Q: The target is the cell wall hydrolase SleB domain-containing protein from Sphingomonadaceae.

Target sequence: MQSAIDAPSTVDQAQVECMAKVIIHEAGNQPRLGRAAVAQVIRARTQDSRFATKPCAVVRQPGQFFNVDAYNPPRDTDQWREAVAIATQVLNGEGDNPVPGALFFHAASSPMKGRTKVGRIEGHVFYR

Starting nanobody, numbered sequentially: EVQLVESGGGLVQAGGSLRLSCVASGITIGSRSMAWYRQPPGNERDWVATISSGLTNYADSVKGRFTVSRDNAKNTLYLQMNSLEPEDTATYYCWDGRKQIWGQGTLVTVSS

A model of the two together, with the target as the first chain:
Amino acid sequence: MQSAIDAPSTVDQAQVECMAKVIIHEAGNQPRLGRAAVAQVIRARTQDSRFATKPCAVVRQPGQFFNVDAYNPPRDTDQWREAVAIATQVLNGEGDNPVPGALFFHAASSPMKGRTKVGRIEGHVFYR
Amino acid sequence: EVQLVESGGGLVQAGGSLRLSCVASGITIGSRSMAWYRQPPGNERDWVATISSGLTNYADSVKGRFTVSRDNAKNTLYLQMNSLEPEDTATYYCWDGRKQIWGQGTLVTVSS
């Protein structure tokens, strides 16, 4: 019988890892709220029929992000640990969502045309 | 039981001001993300403003006229609405970003 101390995460760790890489790559220099917002965009996409249904697949969609499989940030860092914590909370449905309905984000210096802005957090503007 | 209860709506002349309140119970609002939305008659619900830990964001149509704030001691979210226009007429809703729940709404009517 598995003890409560050893209870596993309710989310697939491979999916958490893909999301954590995106958090660091896209928002590593942003405040925690902005990093959470990026994670929430990925989660929201998994629930939208225009996108893939798993975080790793969403991140791998052509033209959307970077090559996640070639990106290997240092794992023994506070940055990695916090990115994993954010990703885990978001995928468990426990994370705060500061950008409700957002499916896109861009640098504030390069705004998207033709989409509804739902918020800005420092260097990113979020859209639905 | 978690509830968000809005109040402070009413009829106001164009150029006037109102302050909306959203009292939360069953949760502590603290630093969690919370938002105001509005639903104009016959239209969909539109985002108005969000308050998060140390940050506020506003829809372009209300920026400079509306201010979102909160009072943690009263567990209450506020929307101060100044320089009201007839286009601000809507039912205003409070929204909690962690539980993703809505209040019942409070009607604001801005007459010209």

All structures and outcomes here are computed, and none is measured.

The first candidate is S33D+S52V+N57Q, in CDR1 and CDR2. How does it compare with the start?

A: It scores far below, with no reliable pose. In the starting design, Ser33 hydrogen-bonds to the target's Asp96 and lies against Pro98, Ser52 meets target Leu33, and Asn57 bonds to the target's Arg120 backbone. An aspartate could repel Asp96, but the three substitutions cannot be separated.

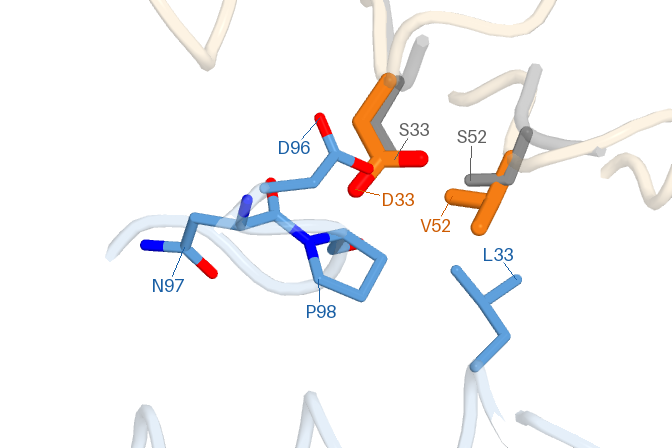
S33D and S52V on the earlier pose near target Leu33, Asp96 and Pro98, with old side chains gray, new ones orange and target residues blue. The close-ups each come from a single predicted structure, whose polar contacts are dashed; the discussion ignores those that don't recur across predictions.

Q: What about S33K alone?

A: Predicted binding is greatly reduced, and the placement becomes uncertain. Lysine complements the charge of target Asp96, so the likely problem is fitting a long chain where serine makes a short hydrogen bond.

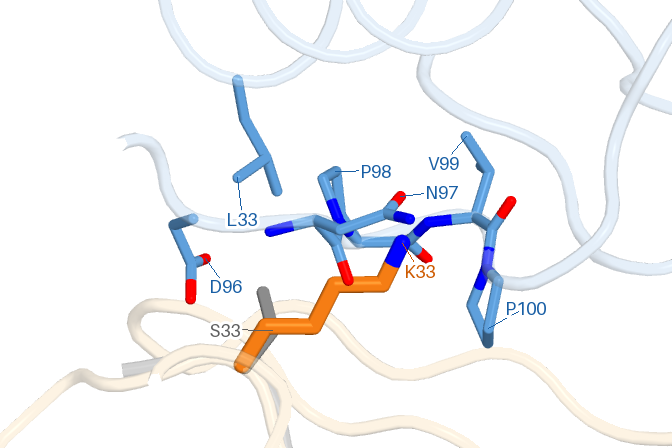
S33K on the earlier pose, with target Asp96 and Pro98.

Q: And L55A+N57G in CDR2?

A: It is a poorer predicted binder, without a dependable pose. Trimming both side chains presumably gives up Leu55's contact with target Ile121 and Asn57's bond to the Arg120 backbone.

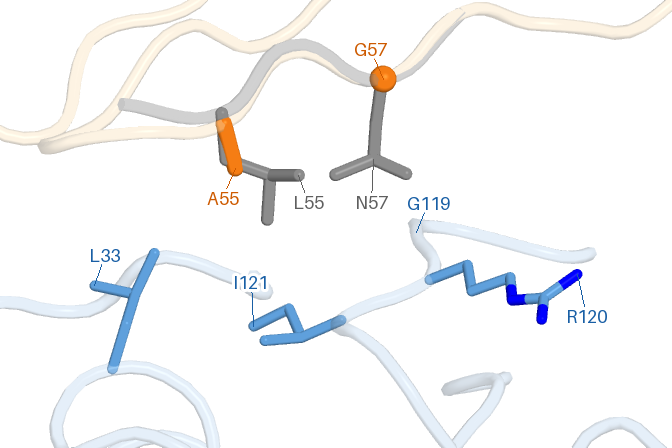
L55A and N57G on the earlier pose, beside target Arg120 and Ile121.

Q: How does S33M+L55M fare?

A: It comes out far behind in the prediction and finds no settled position. Methionine might replace leucine against target Ile121, but at binder position 33 it cannot reproduce the hydroxyl's bond to target Asp96.

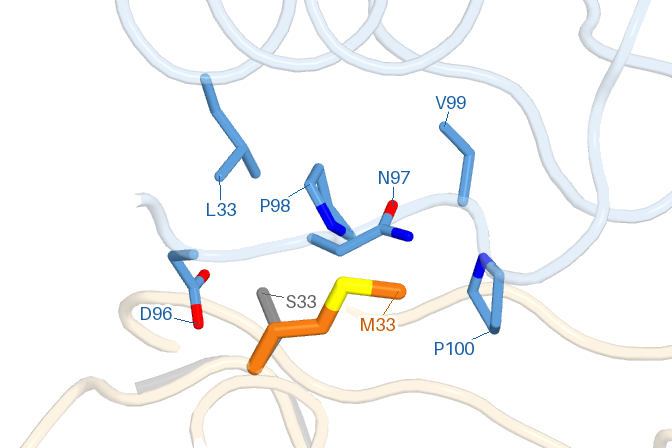
S33M on the earlier pose, near target Asp96 and Pro98.

Q: What does R32Y+R98S, in CDR1 and CDR3, do?

A: Predicted binding is greatly improved, and this becomes the incumbent. Arg32 only grazes target Asp96, whereas Tyr32 rests against it, perhaps because a ring offers a broader, stiffer surface. Ser98, like the arginine, hardly reaches the target.

Elsewhere, the binder's Glu44 gains a salt bridge to target Arg128, its Arg45 backbone bonds to that same residue, and its Trp95 bonds to the target's Asn97 backbone. The whole nanobody seems better seated, though neither substitution can take sole credit.

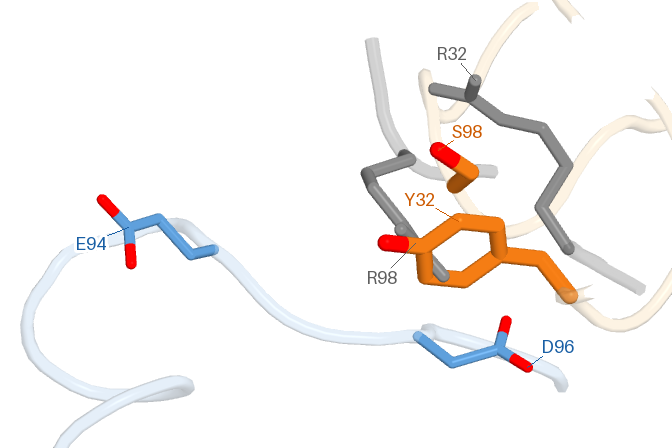
R32Y and R98S with target Glu94 and Asp96.

Q: What happens with Y32P+N57S+G97P, one in each CDR?

A: It scores far below the incumbent, with no trustworthy pose. The binder loses the ring against target Asp96 and the amide that bonds to Arg120. Its Gly97 also shares a backbone hydrogen bond with target Asn97, which proline, rigid and lacking an amide hydrogen, could disrupt.

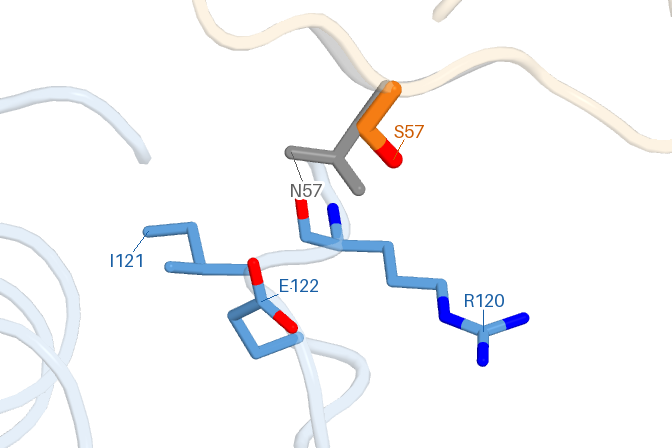
N57S on the earlier pose, beside target Arg120, Ile121 and Glu122.

Q: And G97S by itself, in CDR3?

A: This is a much poorer predicted binder. The serine bonds to target Asp96 and the Asn97 backbone, but binder Trp95 and Gln100 lose a bond and a close contact, respectively, with that asparagine. Binder Tyr37 switches its backbone partner from target Val118 to Pro100. Even a small side chain here appears to displace its neighbours.

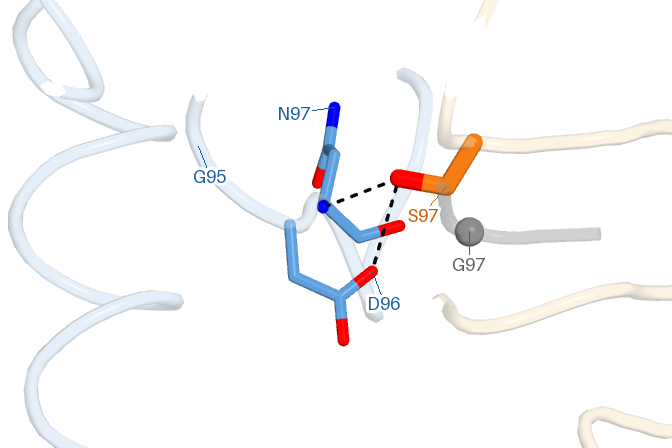
G97S with target Gly95, Asp96 and Asn97.

Q: How does L55I+N57L in CDR2 compare?

A: It comes out ahead in the prediction and is carried forward. The binder trades Asn57's bond to the target's Arg120 backbone for Leu57's nonpolar contact with Ile121. Position 55 stays peripheral, with isoleucine just brushing target Leu33. Covering Ile121 may explain the gain, although the substitutions come together.

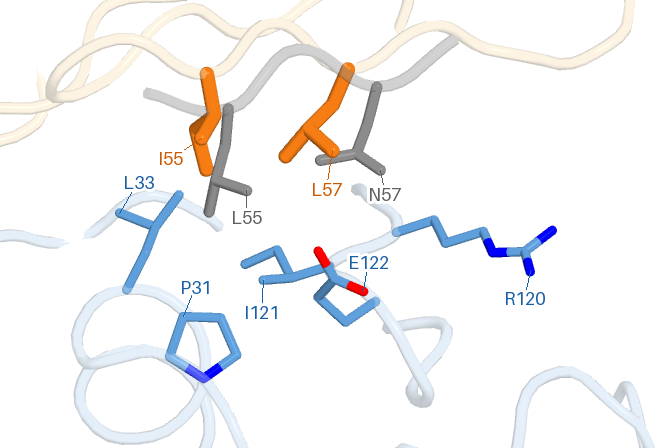
L55I and N57L among target Leu33, Arg120 and Ile121.

Q: What of S33A+L57G+S98G, across the three CDRs?

A: It is predicted to bind much worse, and its position is unresolved. Alanine lacks the hydroxyl for target Asp96, and Gly57 has no side chain to cover Ile121. Both losses probably matter more than that of the binder's marginal Ser98.

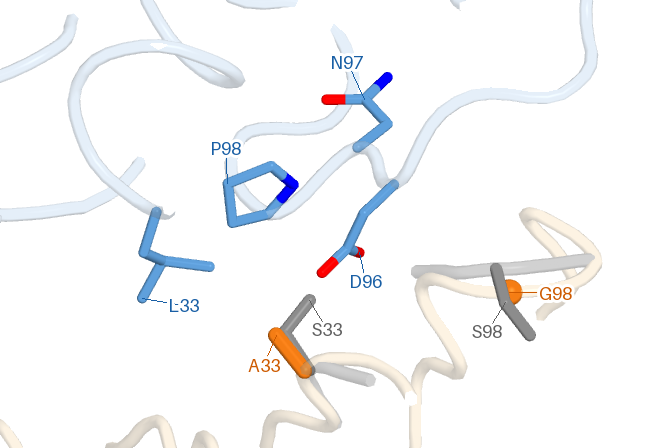
S33A and S98G on the earlier pose, near target Asp96 and Pro98.

Q: And S33L+S98Y?

A: Predicted binding is sharply reduced, leaving no convincing pose. Leucine puts nonpolar bulk where serine bonds to target Asp96. Tyrosine enlarges a residue at the interface's edge, and its share of the loss is unknown.

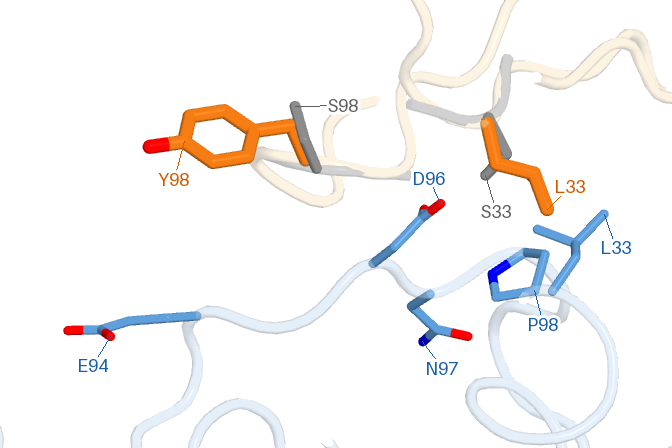
S33L and S98Y on the earlier pose, with target Glu94, Asp96 and Pro98.

Q: Where does S33V+S52T+I55V land?

A: It lands far behind in the prediction, without a reliable placement. Valine also removes the hydroxyl that meets target Asp96. Beside target Leu33, Thr52 adds a branch and Val55 is shorter, but their effects cannot be singled out.

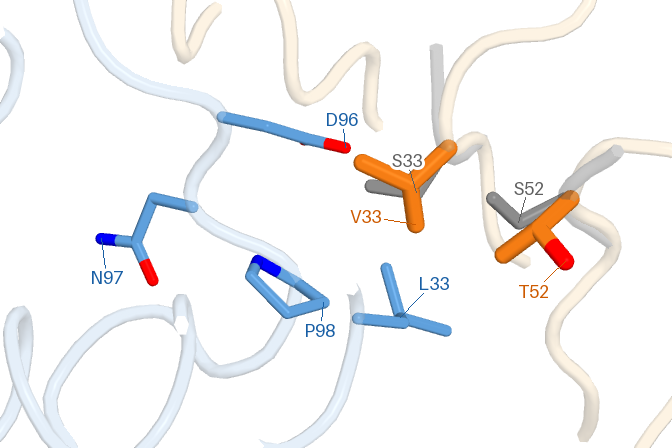
S33V and S52T on the earlier pose, near target Leu33 and Asp96.

Q: How about I29L+S52G+S98R, spanning the three CDRs?

A: It is a better predicted binder and becomes the incumbent. The restored Arg98 lies against target Glu94, a suitable charge partner, and binder Tyr32 gains a bond to that residue's backbone. Gly52 largely lets go of target Leu33 while binder Ile55 settles against it, possibly using the freed space. Position 29 makes no steady contact before or after, and the credit cannot be divided.

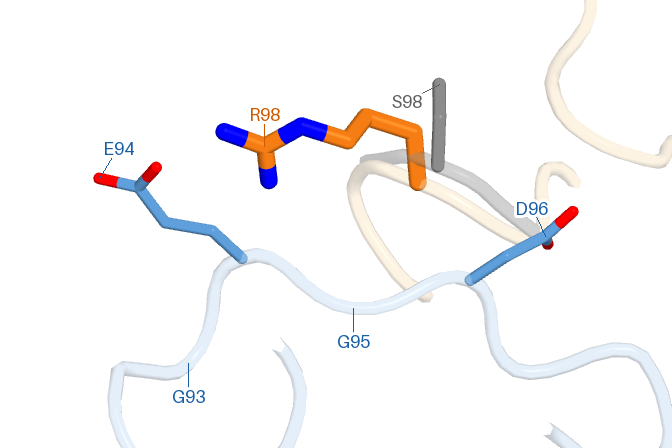
S98R with target Glu94, Gly95 and Asp96.

Q: What does G97Y+R98E in CDR3 give?

A: It scores far below the incumbent and cannot be placed with confidence. Tyrosine probably crowds the close backbone approach to target Asn97, while glutamate brings a like charge toward target Glu94.

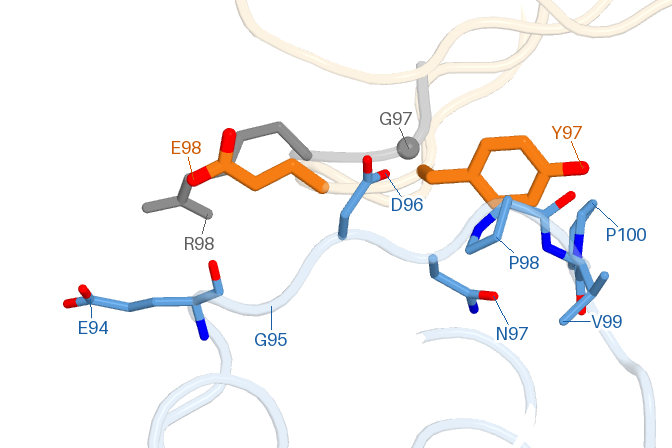
G97Y and R98E on the earlier pose, along target Glu94 to Pro100.

Q: And L57Y alone, in CDR2?

A: Predicted binding is improved, so the tyrosine stays. Leucine rests only on target Ile121, whereas tyrosine spans Arg120, Ile121 and Glu122 and hydrogen-bonds to both the backbone and side chain of Glu122. A ring with a polar tip seems to suit this mixed surface. Binder Ser33 also gains contact with target Leu33, although Tyr32 loses its bond to the target's Glu94 backbone.

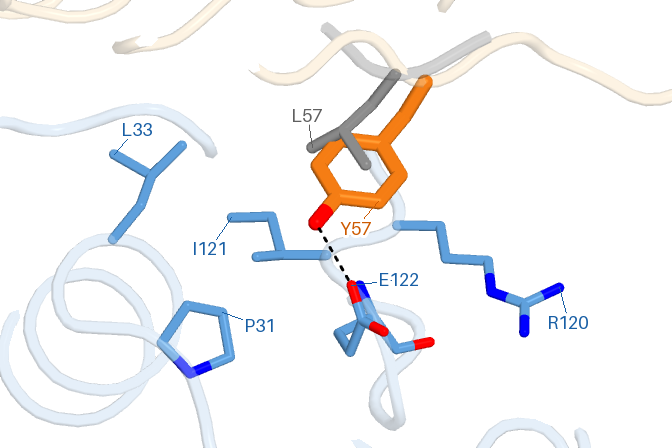
L57Y beside target Arg120, Ile121 and Glu122.

Q: What about Y57F+Q100H, in CDR2 and CDR3?

A: It is predicted to bind far worse, with no dependable pose. Phenylalanine keeps the ring but lacks the hydroxyl for target Glu122, and histidine replaces a glutamine that bonds to target Asn97. Since leucine serves at binder position 57 without a hydroxyl, Q100H may contribute substantially.

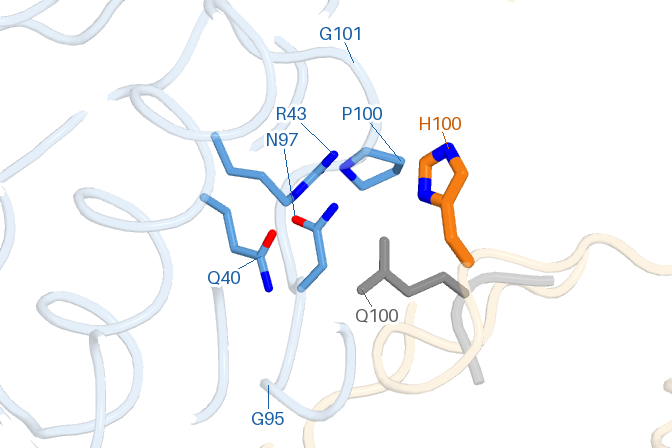
Q100H on the earlier pose, near target Gln40, Arg43 and Asn97.

Q: How does T50S+R98L, also in CDR2 and CDR3, do?

A: It falls far behind in the prediction, and the pose is uncertain. The contacts do not explain this: the incumbent's Thr50 has no steady partner, and its Arg98 now only skims target Gly95 and Asp96.

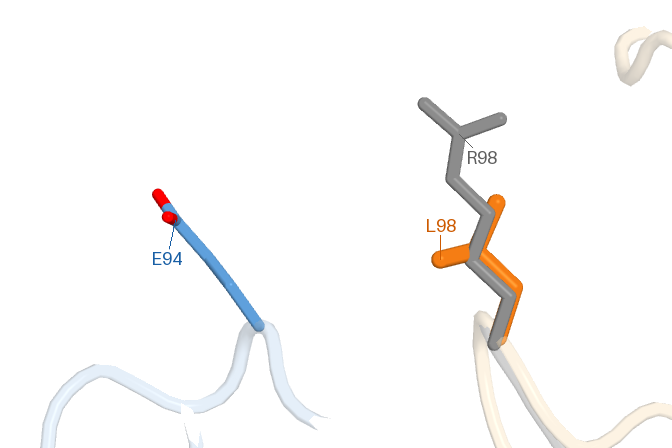
R98L on the earlier pose, with target Glu94.

Q: And Y57D+W95V+R98S?

A: Predicted binding is greatly reduced. Asp57 forms a salt bridge with target Arg120 but gives up Ile121 and Glu122. In CDR3, Trp95 bonds to the target's Asn97 backbone and covers Asn97 and Pro100, while valine scarcely reaches Pro100. Binder Trp102 loses that proline too, and position 98 remains marginal. The salt bridge apparently cannot repay the lost aromatic contacts.

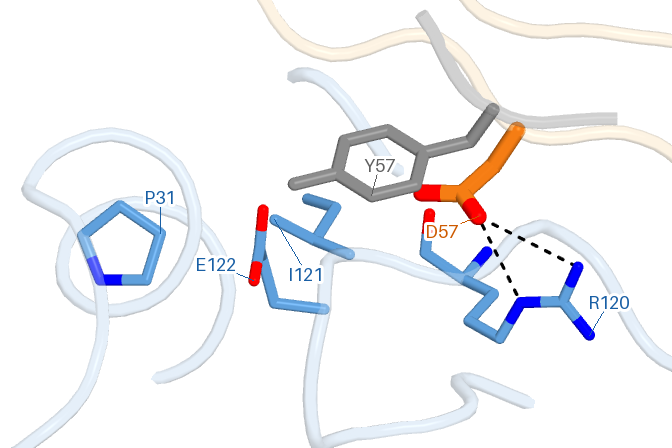
Y57D with target Arg120, Ile121 and Glu122.

Q: What happens with T50D+Y57R+G97I?

A: It is a far poorer predicted binder with no settled pose. Arg57 replaces the ring and could repel target Arg120, Ile97 adds bulk at the backbone contact with target Asn97, and Asp50 puts a charge where there is no steady partner. Any of these could contribute.

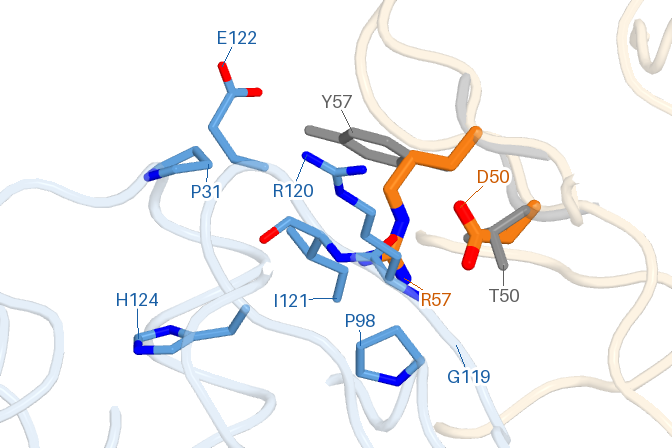
T50D and Y57R on the earlier pose, near target Pro98, Arg120 and Glu122.

Q: How does T50N+Q100L compare?

A: It scores far below the incumbent, and the nanobody docks differently. Leu100 meets target Arg50, Phe51 and Phe104, while Asn50 bonds to the target's Arg60 backbone and touches Pro62. Leucine cannot make glutamine's side-chain bond to target Asn97, which may help unseat the original pose.

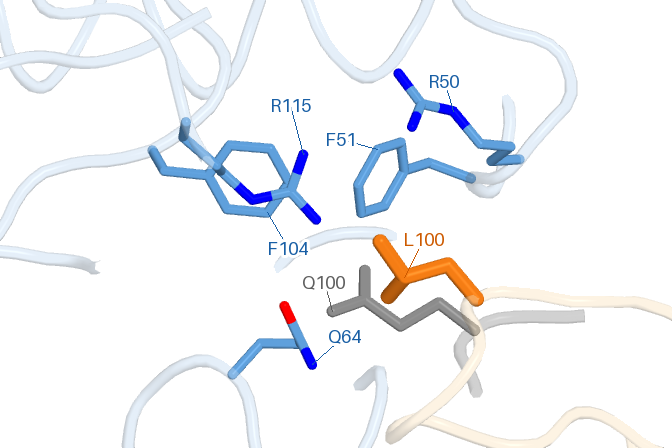
Q100L with the old binder laid onto the new pose, near target Arg50, Phe51 and Phe104.

Q: Which design is best overall?

A: The incumbent established by L57Y. It carries I29L+R32Y+S52G+L55I+N57Y relative to the start, with position 98 back at arginine. It is predicted to bind far better than the starting design, and its interface is modelled with confidence.

Final sequence: EVQLVESGGGLVQAGGSLRLSCVASGITLGSYSMAWYRQPPGNERDWVATIGSGITYYADSVKGRFTVSRDNAKNTLYLQMNSLEPEDTATYYCWDGRKQIWGQGTLVTVSS

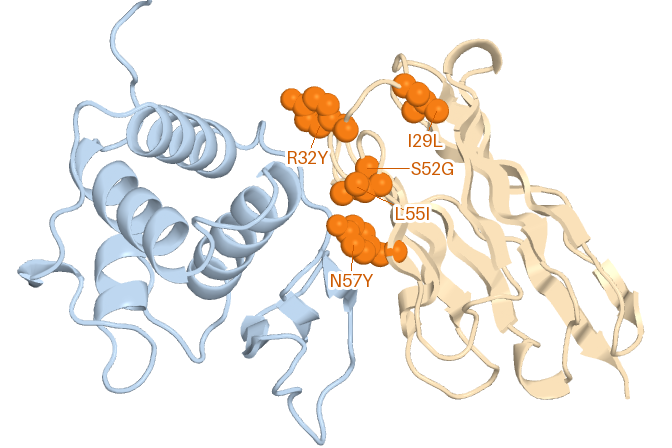
The whole final complex, with the target pale blue, the binder pale orange and side chains that differ from the start as orange spheres.

Q: What does this target want from a binder?

A: The predictions favor covering two stretches. Against the target's Asp96 to Pro100 loop, they favor a small hydroxyl at binder position 33, glycine at 97 for a close backbone approach, Gln100's amide for hydrogen bonding, and the rings of Tyr32, Trp95 and Trp102. Against target Val118 to Glu122, they favor Tyr57, which combines broad contact with hydrogen bonds. The binder's framework matters too: Tyr37 and Trp47 lie against this strand, and Glu44 pairs with target Arg128.

The predictions argue against replacing Ser33 or Gly97, stripping the side chain from position 57, and trading aromatic coverage for a lone salt bridge. Single substitutions directly support the preferences at 33, 57 and 97; those elsewhere rest on combined changes or modelled contacts and are less certain.